# Mutational analysis of a minibinder against ribonuclease T1

The binder covered a surface of ribonuclease T1 made of strands and their neighbouring loops, where acidic side chains and exposed backbone lay beside aromatic and small nonpolar residues. The starting design was a largely helical minibinder of 64 residues. All structures and binding effects described here were computed, and none was measured in an experiment.

Target sequence: MKFTLATASIFFLSLASALPADDFAGLQERGEPSNAPIDWDGPNASASIKCGKNTYDGHDIYLATQHAVNLGMLDPPETRGAKNYPHPFDNDNSKNVQLHFPAHCPEHDQNRKEYPLVKNGPYNGGKNNKKYGDERVVFYYDGKAQGVDGHPLVYYCGLMTHEGAVPGGFLQCPDGK

Starting binder sequence: QEPHFDRNDILELLGAEKFKEMMRKAEANKLAQVKSDFAREYIKENYPEVYDKLLAKLKEKFGI

Computed backbone of the complex, before any changes:
Amino acid sequence: MKFTLATASIFFLSLASALPADDFAGLQERGEPSNAPIDWDGPNASASIKCGKNTYDGHDIYLATQHAVNLGMLDPPETRGAKNYPHPFDNDNSKNVQLHFPAHCPEHDQNRKEYPLVKNGPYNGGKNNKKYGDERVVFYYDGKAQGVDGHPLVYYCGLMTHEGAVPGGFLQCPDGK
Amino acid sequence: QEPHFDRNDILELLGAEKFKEMMRKAEANKLAQVKSDFAREYIKENYPEVYDKLLAKLKEKFGI
């Protein structure tokens, strides 16, 4: 009871720091320096999106995007893993499948980037490059836009997966199922 | 659904005093995403000419 209640309270605070919709501003004030809050224009915490063999909630998507944006804001900018995430994503590399993104995620813009989407994330590279999995979040951040709280204004573009795609290609989620 | 607006465009077109009042009303929501959702609807409802100018800013930025 006491440890469970303290764990539940700590878990609620940790869950709140991890939930995109409920506690971005409050818990992000206490996050790691590399993971300051973003003003996220994307799925809220209650969202649930099947992508590849996994179902991701809005928290998973927020954490991946938050980490990717914070890596890009370091001086010098940093990436993770052997594939250097985050990096620009352009449909020219989609191998016979054209992914469809909103107008605020323009094609051929270096500010549209991909980052691995994983359960229990964010992805942070490491010795085993296979931990990046098949799923990616695609997001847009121009390096200067701010949301109403003054944090980076970051737009959601979509999710994609290698699962079921031709080698090196992607299918779009949820539209690609 | 329309994208969220840039804070600096809101400040320019709405003004700092109305922005502060809007944010005081939005403060019941602790999350930046929810505050930005509120701000879009608040401006649309209470300041429709500003809303239209903010939409024009987004269209200019994203090359519609």
């Amino acid at each position: 009871m006491k440890f469970t209640l303290a764990t539940a309270s700590i878990f609620f605070l940790s869950l709140a720091s991890a939930l995109p919709a409920d506690d971005f501003a409050g818990l992000q004030e206490r996050g790691e320096p590399s993971n300051a809050p973003i003003d996220w224009d994307g799925p809220n915490a209650s969202a649930s999106i099947k992508c590849g063999k996994n179902t991701y909630d809005g928290h998973d998507i927020y954490l991946a995007t938050q980490h990717a944006v914070n890596l890009g804001m370091l001086d010098p900018p940093e990436t993770r893993g052997a594939k250097n995430y985050p990096h620009p994503f352009d449909n020219d590399n989609s191998k016979n499948v054209q992914l469809h993104f909103p107008a605020h995620c323009p094609e051929h813009d270096q500010n549209r980037k991909e980052y691995p989407l994983v359960k229990n994330g964010p992805y942070n590279g490491g010795k085993n490059n296979k931990k990046y999995g098949d799923e990616r979040v695609v997001f847009y951040y121009d390096g200067k836009a701010q949301g109403v709280d003054g944090h980076p204004l970051v737009y959601y573009c979509g999710l994609m997966t290698h699962e079921g795609a031709v080698p090196g290609g992607f299918l779009q989620c949820p539209d690609g199922k | 659904q329309e994208p969220h607006f840039d804070r600096n465009d809101i400040l320019e077109l709405l003004g700092a005093e109305k922005f502060k009042e809007m944010m005081r009303k939005a403060e019941a929501n602790k999350l930046a995403q929810v505050k930005s959702d509120f701000a879009r609807e608040y401006i649309k409802e209470n300041y429709p000419e500003v809303y239209d100018k903010l939409l024009a800013k987004l269209k200019e930025k994203f090359g519609i």

Each candidate was made from the best design so far, called the parent sequence, and compared with it. All mutations were in the binder.

## 1. P3L and F62M

The candidate carrying P3L and F62M ranked far lower than the starting design. Binder P3, in the N-terminal loop, had rested against target H104 and Y155, while F62 in helix 4 had occupied a patch formed by target A103, H104, P106, Y140 and Y155. The mutant could not be placed reliably. Replacing rigid rings with flexible chains may have loosened this shared site, though neither mutation was tested alone.

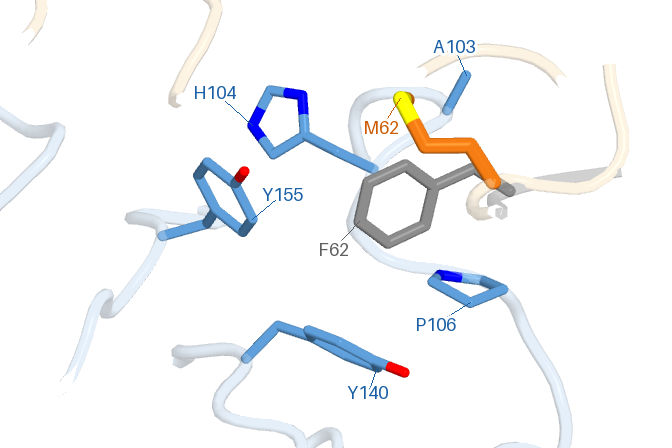
F62M laid onto the parent's pose, with the old side chain in gray, the new one in orange and target A103, H104, P106, Y140 and Y155 in blue. The close-ups each come from a single predicted structure, whose polar contacts are dashed; some don't hold up in repeat predictions, and the text doesn't count them.

## 2. D6N and F62Y

Combining D6N with F62Y gave a large predicted loss. Binder loop residue D6 had touched target A145, and F62 had filled the patch around target Y140, but the new complex had no dependable geometry. The tyrosine hydroxyl may have been hard to bury, or the charge removed at position 6 may have mattered.

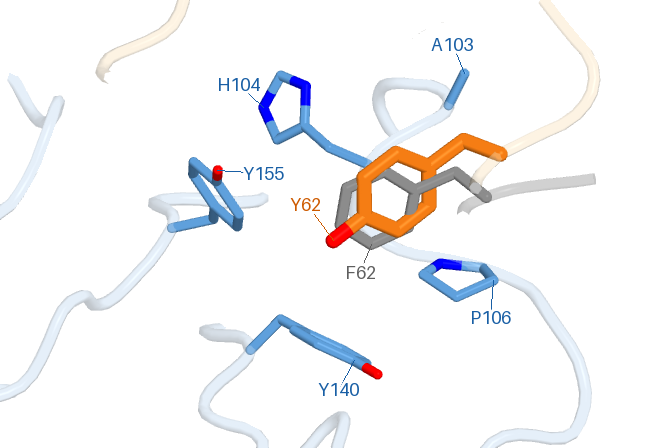
F62Y beside target A103, H104, P106, Y140 and Y155.

## 3. N8Y and L31I

With N8Y and L31I, the design was much less likely to bind, by the model. N8 in binder helix 1 had only grazed target Q146, and loop residue L31 had leaned on target D23. No convincing binding mode emerged, and these modest contacts did not explain so large an effect.

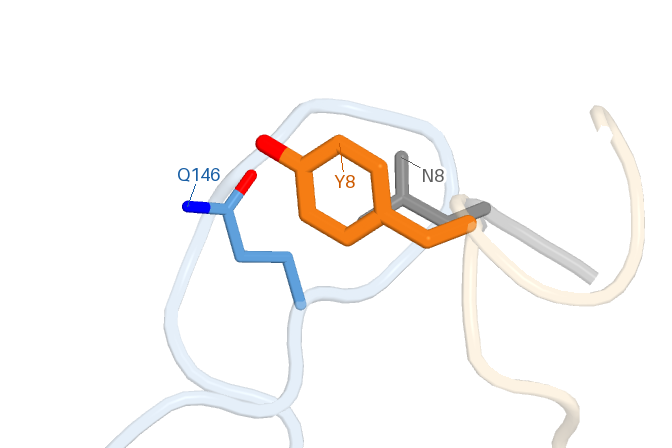
N8Y next to target Q146.

## 4. M23W and I64L

M23W and I64L together were predicted to stabilize the complex greatly, and the candidate became the parent sequence. In binder helix 2, methionine had contacted target V148, whereas tryptophan reached both V148 and D149, suggesting that its broad ring covered this loop better. Elsewhere, binder H4 gained a hydrogen bond to target D39, and binder R7 settled against V148. The binder's C-terminal residue 64 made no lasting contact before or after.

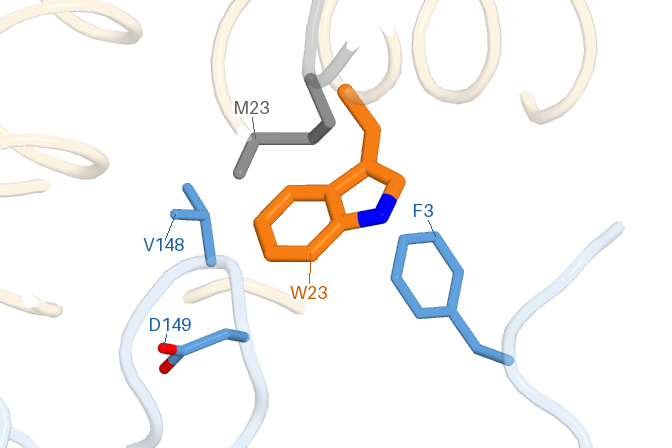
M23W with target F3, V148 and D149.

## 5. D9S

The single mutation D9S ranked far lower than the new parent sequence. D9, in binder helix 1, had no persistent contact with the target, yet the serine variant lacked a reliable pose. The contacts offered no explanation, although the aspartate might have supported the binder's own fold.

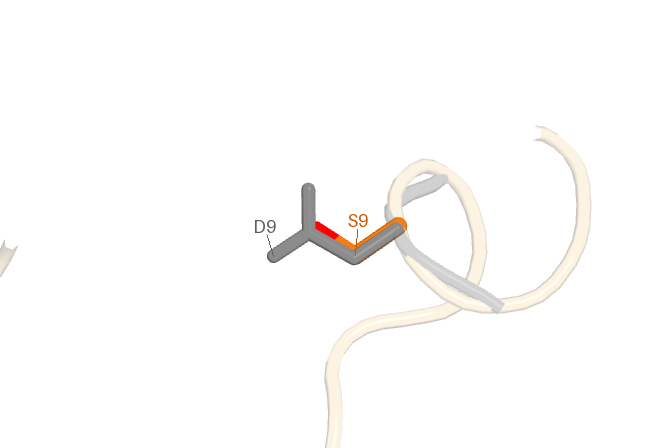
D9S laid onto the parent's pose, with no target residue close enough to draw.

## 6. R7H

R7H was predicted to bind much worse. From helix 1, binder R7 had formed a backbone-to-backbone hydrogen bond with target Q146, lain against Q146 and V148, and hydrogen-bonded to the V148 backbone. The histidine variant found no well-defined position, perhaps because a short, mostly neutral ring could not match the reach of arginine along this loop.

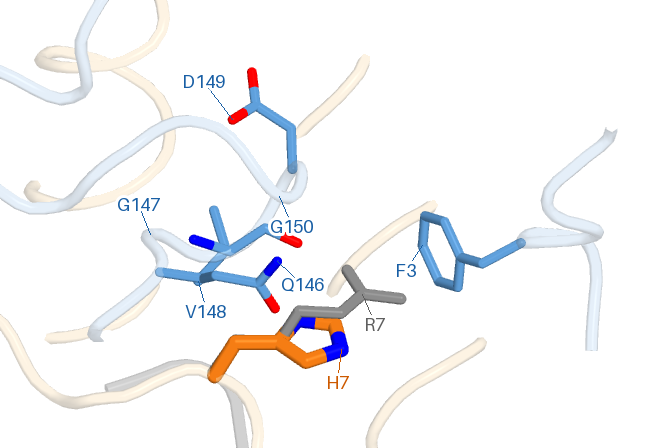
R7H laid onto the parent's pose, near target F3 and Q146 through G150.

## 7. H4Y and D37E

H4Y with D37E produced a predicted gain, and both mutations were carried forward. Binder loop residue H4 had contacted target D41, hydrogen-bonded to D39 and made backbone hydrogen bonds to D41 and Y155. Tyrosine kept only the Y155 bond but nestled against target W40, D41 and L153. Position 37, in binder helix 3, had no steady contact in either form.

The binder also shifted. Its S36 gained hydrogen bonds to target D39 and the V148 backbone, while its A32 and Q33 lost contact with target D39 and W40, respectively. Broader aromatic packing was a plausible source of the gain, but a contribution from D37E could not be excluded.

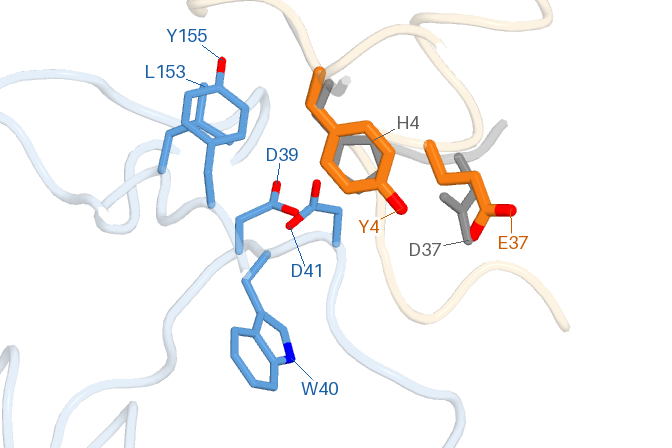
H4Y and D37E, with target D39, W40, D41, L153 and Y155.

## 8. W23M

The reversion W23M was predicted to destabilize the complex severely. The helix 2 tryptophan had lain against target D149 in the parent sequence, whereas methionine met V148 instead. The binder moved, and its S36 lost the backbone hydrogen bond to target D39. This single mutation showed that the model favored W23 in its own right, possibly because the large ring helped set the binder's orientation.

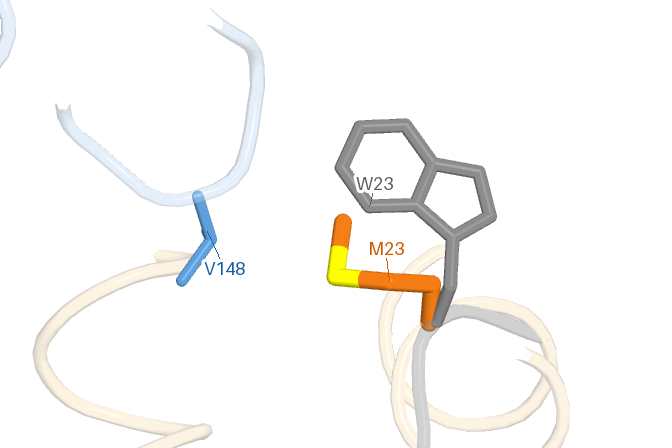
W23M beside target V148, with the parent binder laid onto the new pose.

## 9. Y4M and F62H

A large predicted loss followed from Y4M and F62H. Binder Y4 had covered target W40, D41 and L153, and F62 had sat among target H104, P106, Y140 and Y155. The candidate had no trustworthy placement. Losing one ring and making the other smaller and more polar could have weakened either site.

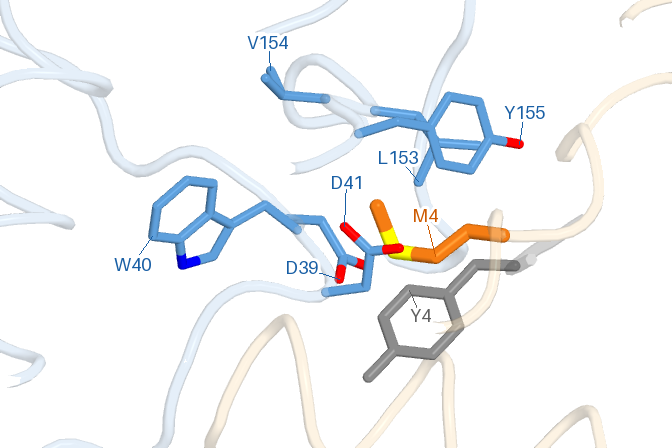
Y4M laid onto the parent's pose, among target D39, W40, D41, L153, V154 and Y155.

## 10. R7V and L64A

R7V paired with L64A ranked far lower. Binder R7 had gripped target Q146 and V148, and L64 by now rested on target A103. The new pose was uncertain. Valine has no side-chain hydrogen-bond donor and alanine offers little nonpolar surface, so either truncation may have contributed.

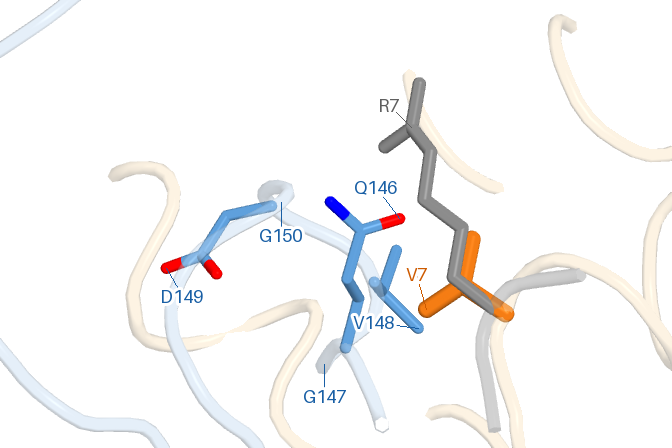
R7V laid onto the parent's pose, alongside target Q146 through G150.

## 11. V34N

V34N was predicted to bind better and was adopted into the parent sequence. Valine in this binder loop had made no sustained contact, whereas asparagine hydrogen-bonded to target D39. Binder S36 gave up its backbone hydrogen bond to D39, though it still had a hydrogen bond to that residue, and binder Y4 gained a backbone hydrogen bond to target D41. An amide donor probably suited this acidic strand better than a nonpolar side chain.

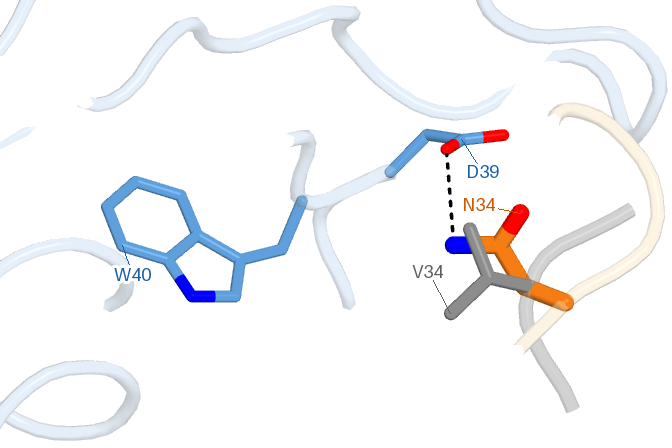
V34N with target D39 and W40.

## 12. D6E and L64Q

By the model, D6E and L64Q made binding far less likely. Binder D6 and L64 had contacted target A145 and A103, respectively, and the mutant could not be positioned with confidence. Glutamate kept the charge but added length, while glutamine put a polar group in a nonpolar contact. Either might have fitted poorly.

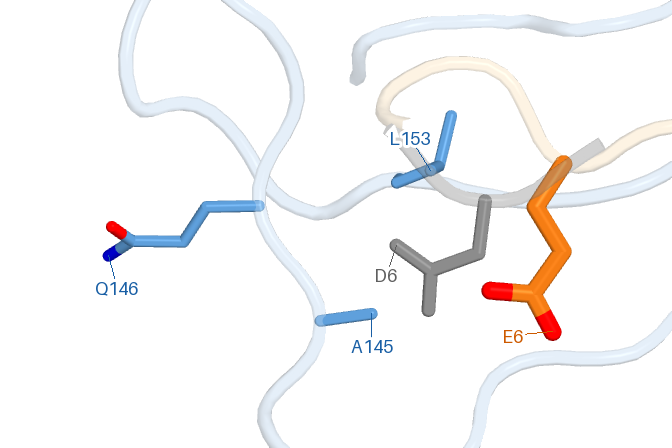
D6E near target A145, Q146 and L153.

## 13. R7K and I10K

The helix 1 mutations R7K and I10K ranked far lower than the parent sequence. K7 preserved the backbone pairing with target Q146 and the packing against Q146 and V148, but lost the hydrogen bond to the V148 backbone. Binder I10 had skimmed V148, and K10 only brushed target G147 and V148. Binder A39 gained contact with V148, while Y4 lost its backbone hydrogen bond to target D41. The cost may have come from removing the guanidinium group, from placing a charge at position 10, or from both.

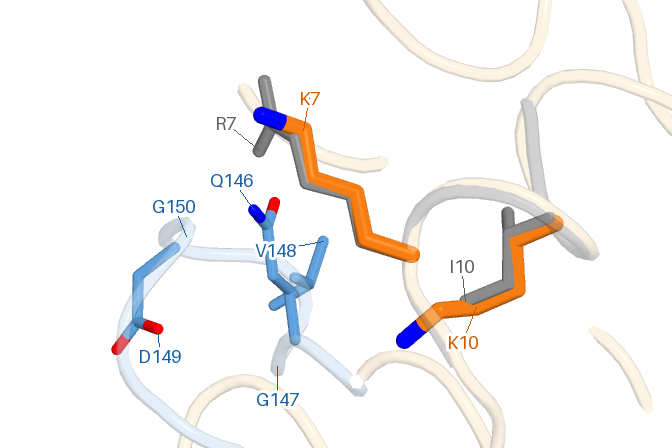
R7K and I10K beside target Q146 through G150.

## 14. D6N and F62Y

D6N and F62Y, repeated on the current parent sequence, again gave a large predicted loss. Binder D6 had still touched target A145, and F62 the patch around target Y140, but the variant had no credible pose. The intervening mutations had evidently not made this pair tolerable.

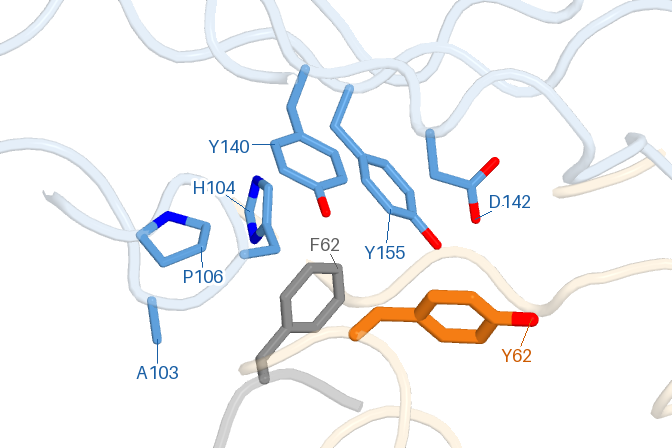
F62Y laid onto the parent's pose, with target A103, H104, P106, Y140, D142 and Y155.

## 15. K35L

K35L was predicted to destabilize the complex strongly. K35, in binder helix 3, had lain against target V148, whereas leucine held no stable contact. The pose shifted, and binder Y4 lost its backbone hydrogen bond to target D41. Lysine's length may have been needed, and its charge may have suited nearby target D149, its salt-bridge partner in the starting design.

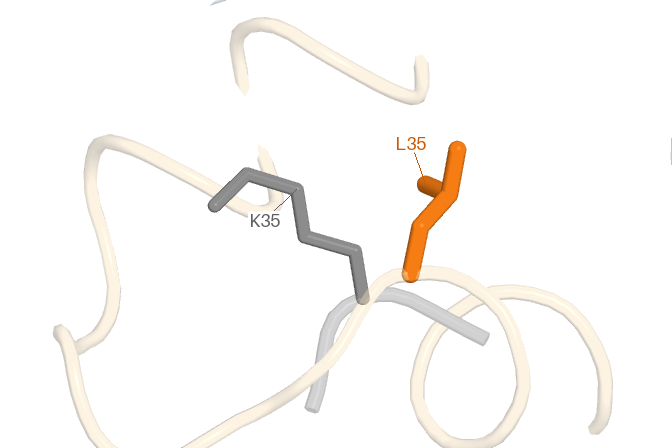
K35L with the parent binder laid onto the new pose and no target residue close enough to draw.

## 16. S36Y and F62Y

The candidate with S36Y and F62Y was predicted to bind much worse. S36 in binder helix 3 had linked target D39 and the V148 backbone through hydrogen bonds, and F62 had occupied its usual patch. No reliable complex was obtained. A bulky ring may not have fitted at position 36, but F62Y had also appeared in other large losses, so the cause remained unresolved.

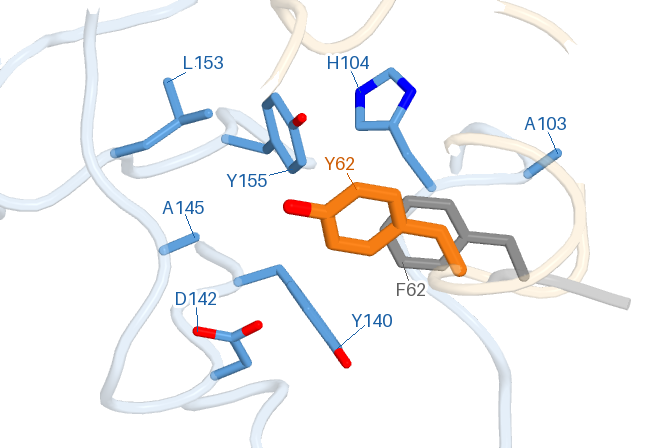
F62Y laid onto the parent's pose, with target residues including H104, Y140, D142 and Y155.

## 17. N8A and L64W

N8A with L64W ranked far lower. Binder position 8 lost its faint contact with target Q146, and W64 reached only target A103, as leucine had. Binder P3 came away from target H104 and Y155, and Y4 lost its backbone hydrogen bond to target D41. The larger terminal residue may have displaced the N-terminal loop, although N8A could also have disturbed it.

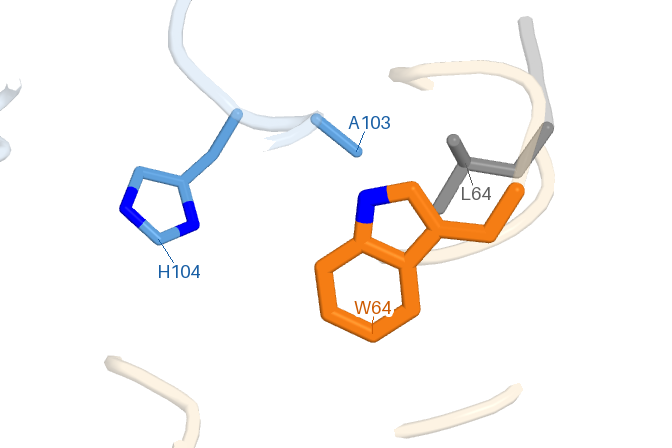
L64W beside target A103 and H104.

## Final design

Candidate 11 was the best overall. It carried H4Y, M23W, V34N, D37E and I64L, ranked far higher than the starting design and had a confidently predicted interface.

Final binder sequence: QEPYFDRNDILELLGAEKFKEMWRKAEANKLAQNKSEFAREYIKENYPEVYDKLLAKLKEKFGL

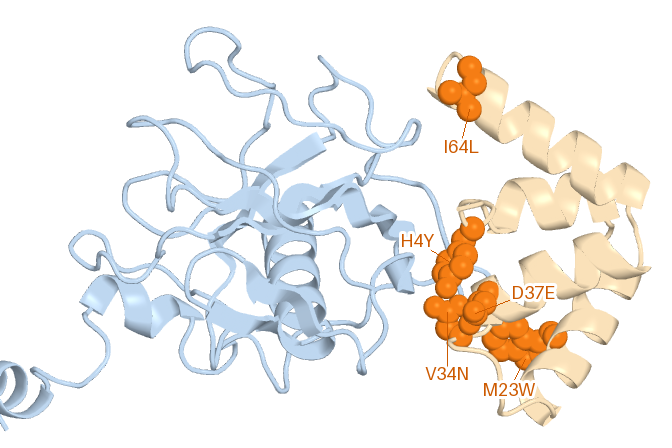
The final complex, with the target in pale blue, the binder in pale orange and side chains that differ from the start as orange spheres.

## What the target wants from a binder

At the target loop from Q146 to D149, the predictions favored a broad tryptophan ring at binder position 23, a long hydrogen-bonding arginine at 7 and lysine at 35, each supported by a single mutation. Along the acidic strand from target D39 to D41, they favored a small polar donor, asparagine, at binder position 34. The best design also placed tyrosine at 4 and serine at 36 there, and met the patch around target H104 and Y155 with nonpolar P3, F62 and L64, beside a salt bridge from binder K61 to target D142. These assignments were less certain, because K61 was never varied and the others changed only in pairs.

The predictions disfavored a slimmer side chain at 23, a shorter one at 7 and leucine at 35, as well as every candidate that replaced F62 or D6. Even D9, with no steady target contact, did not tolerate serine, so residues outside the modelled interface should not be assumed free to change.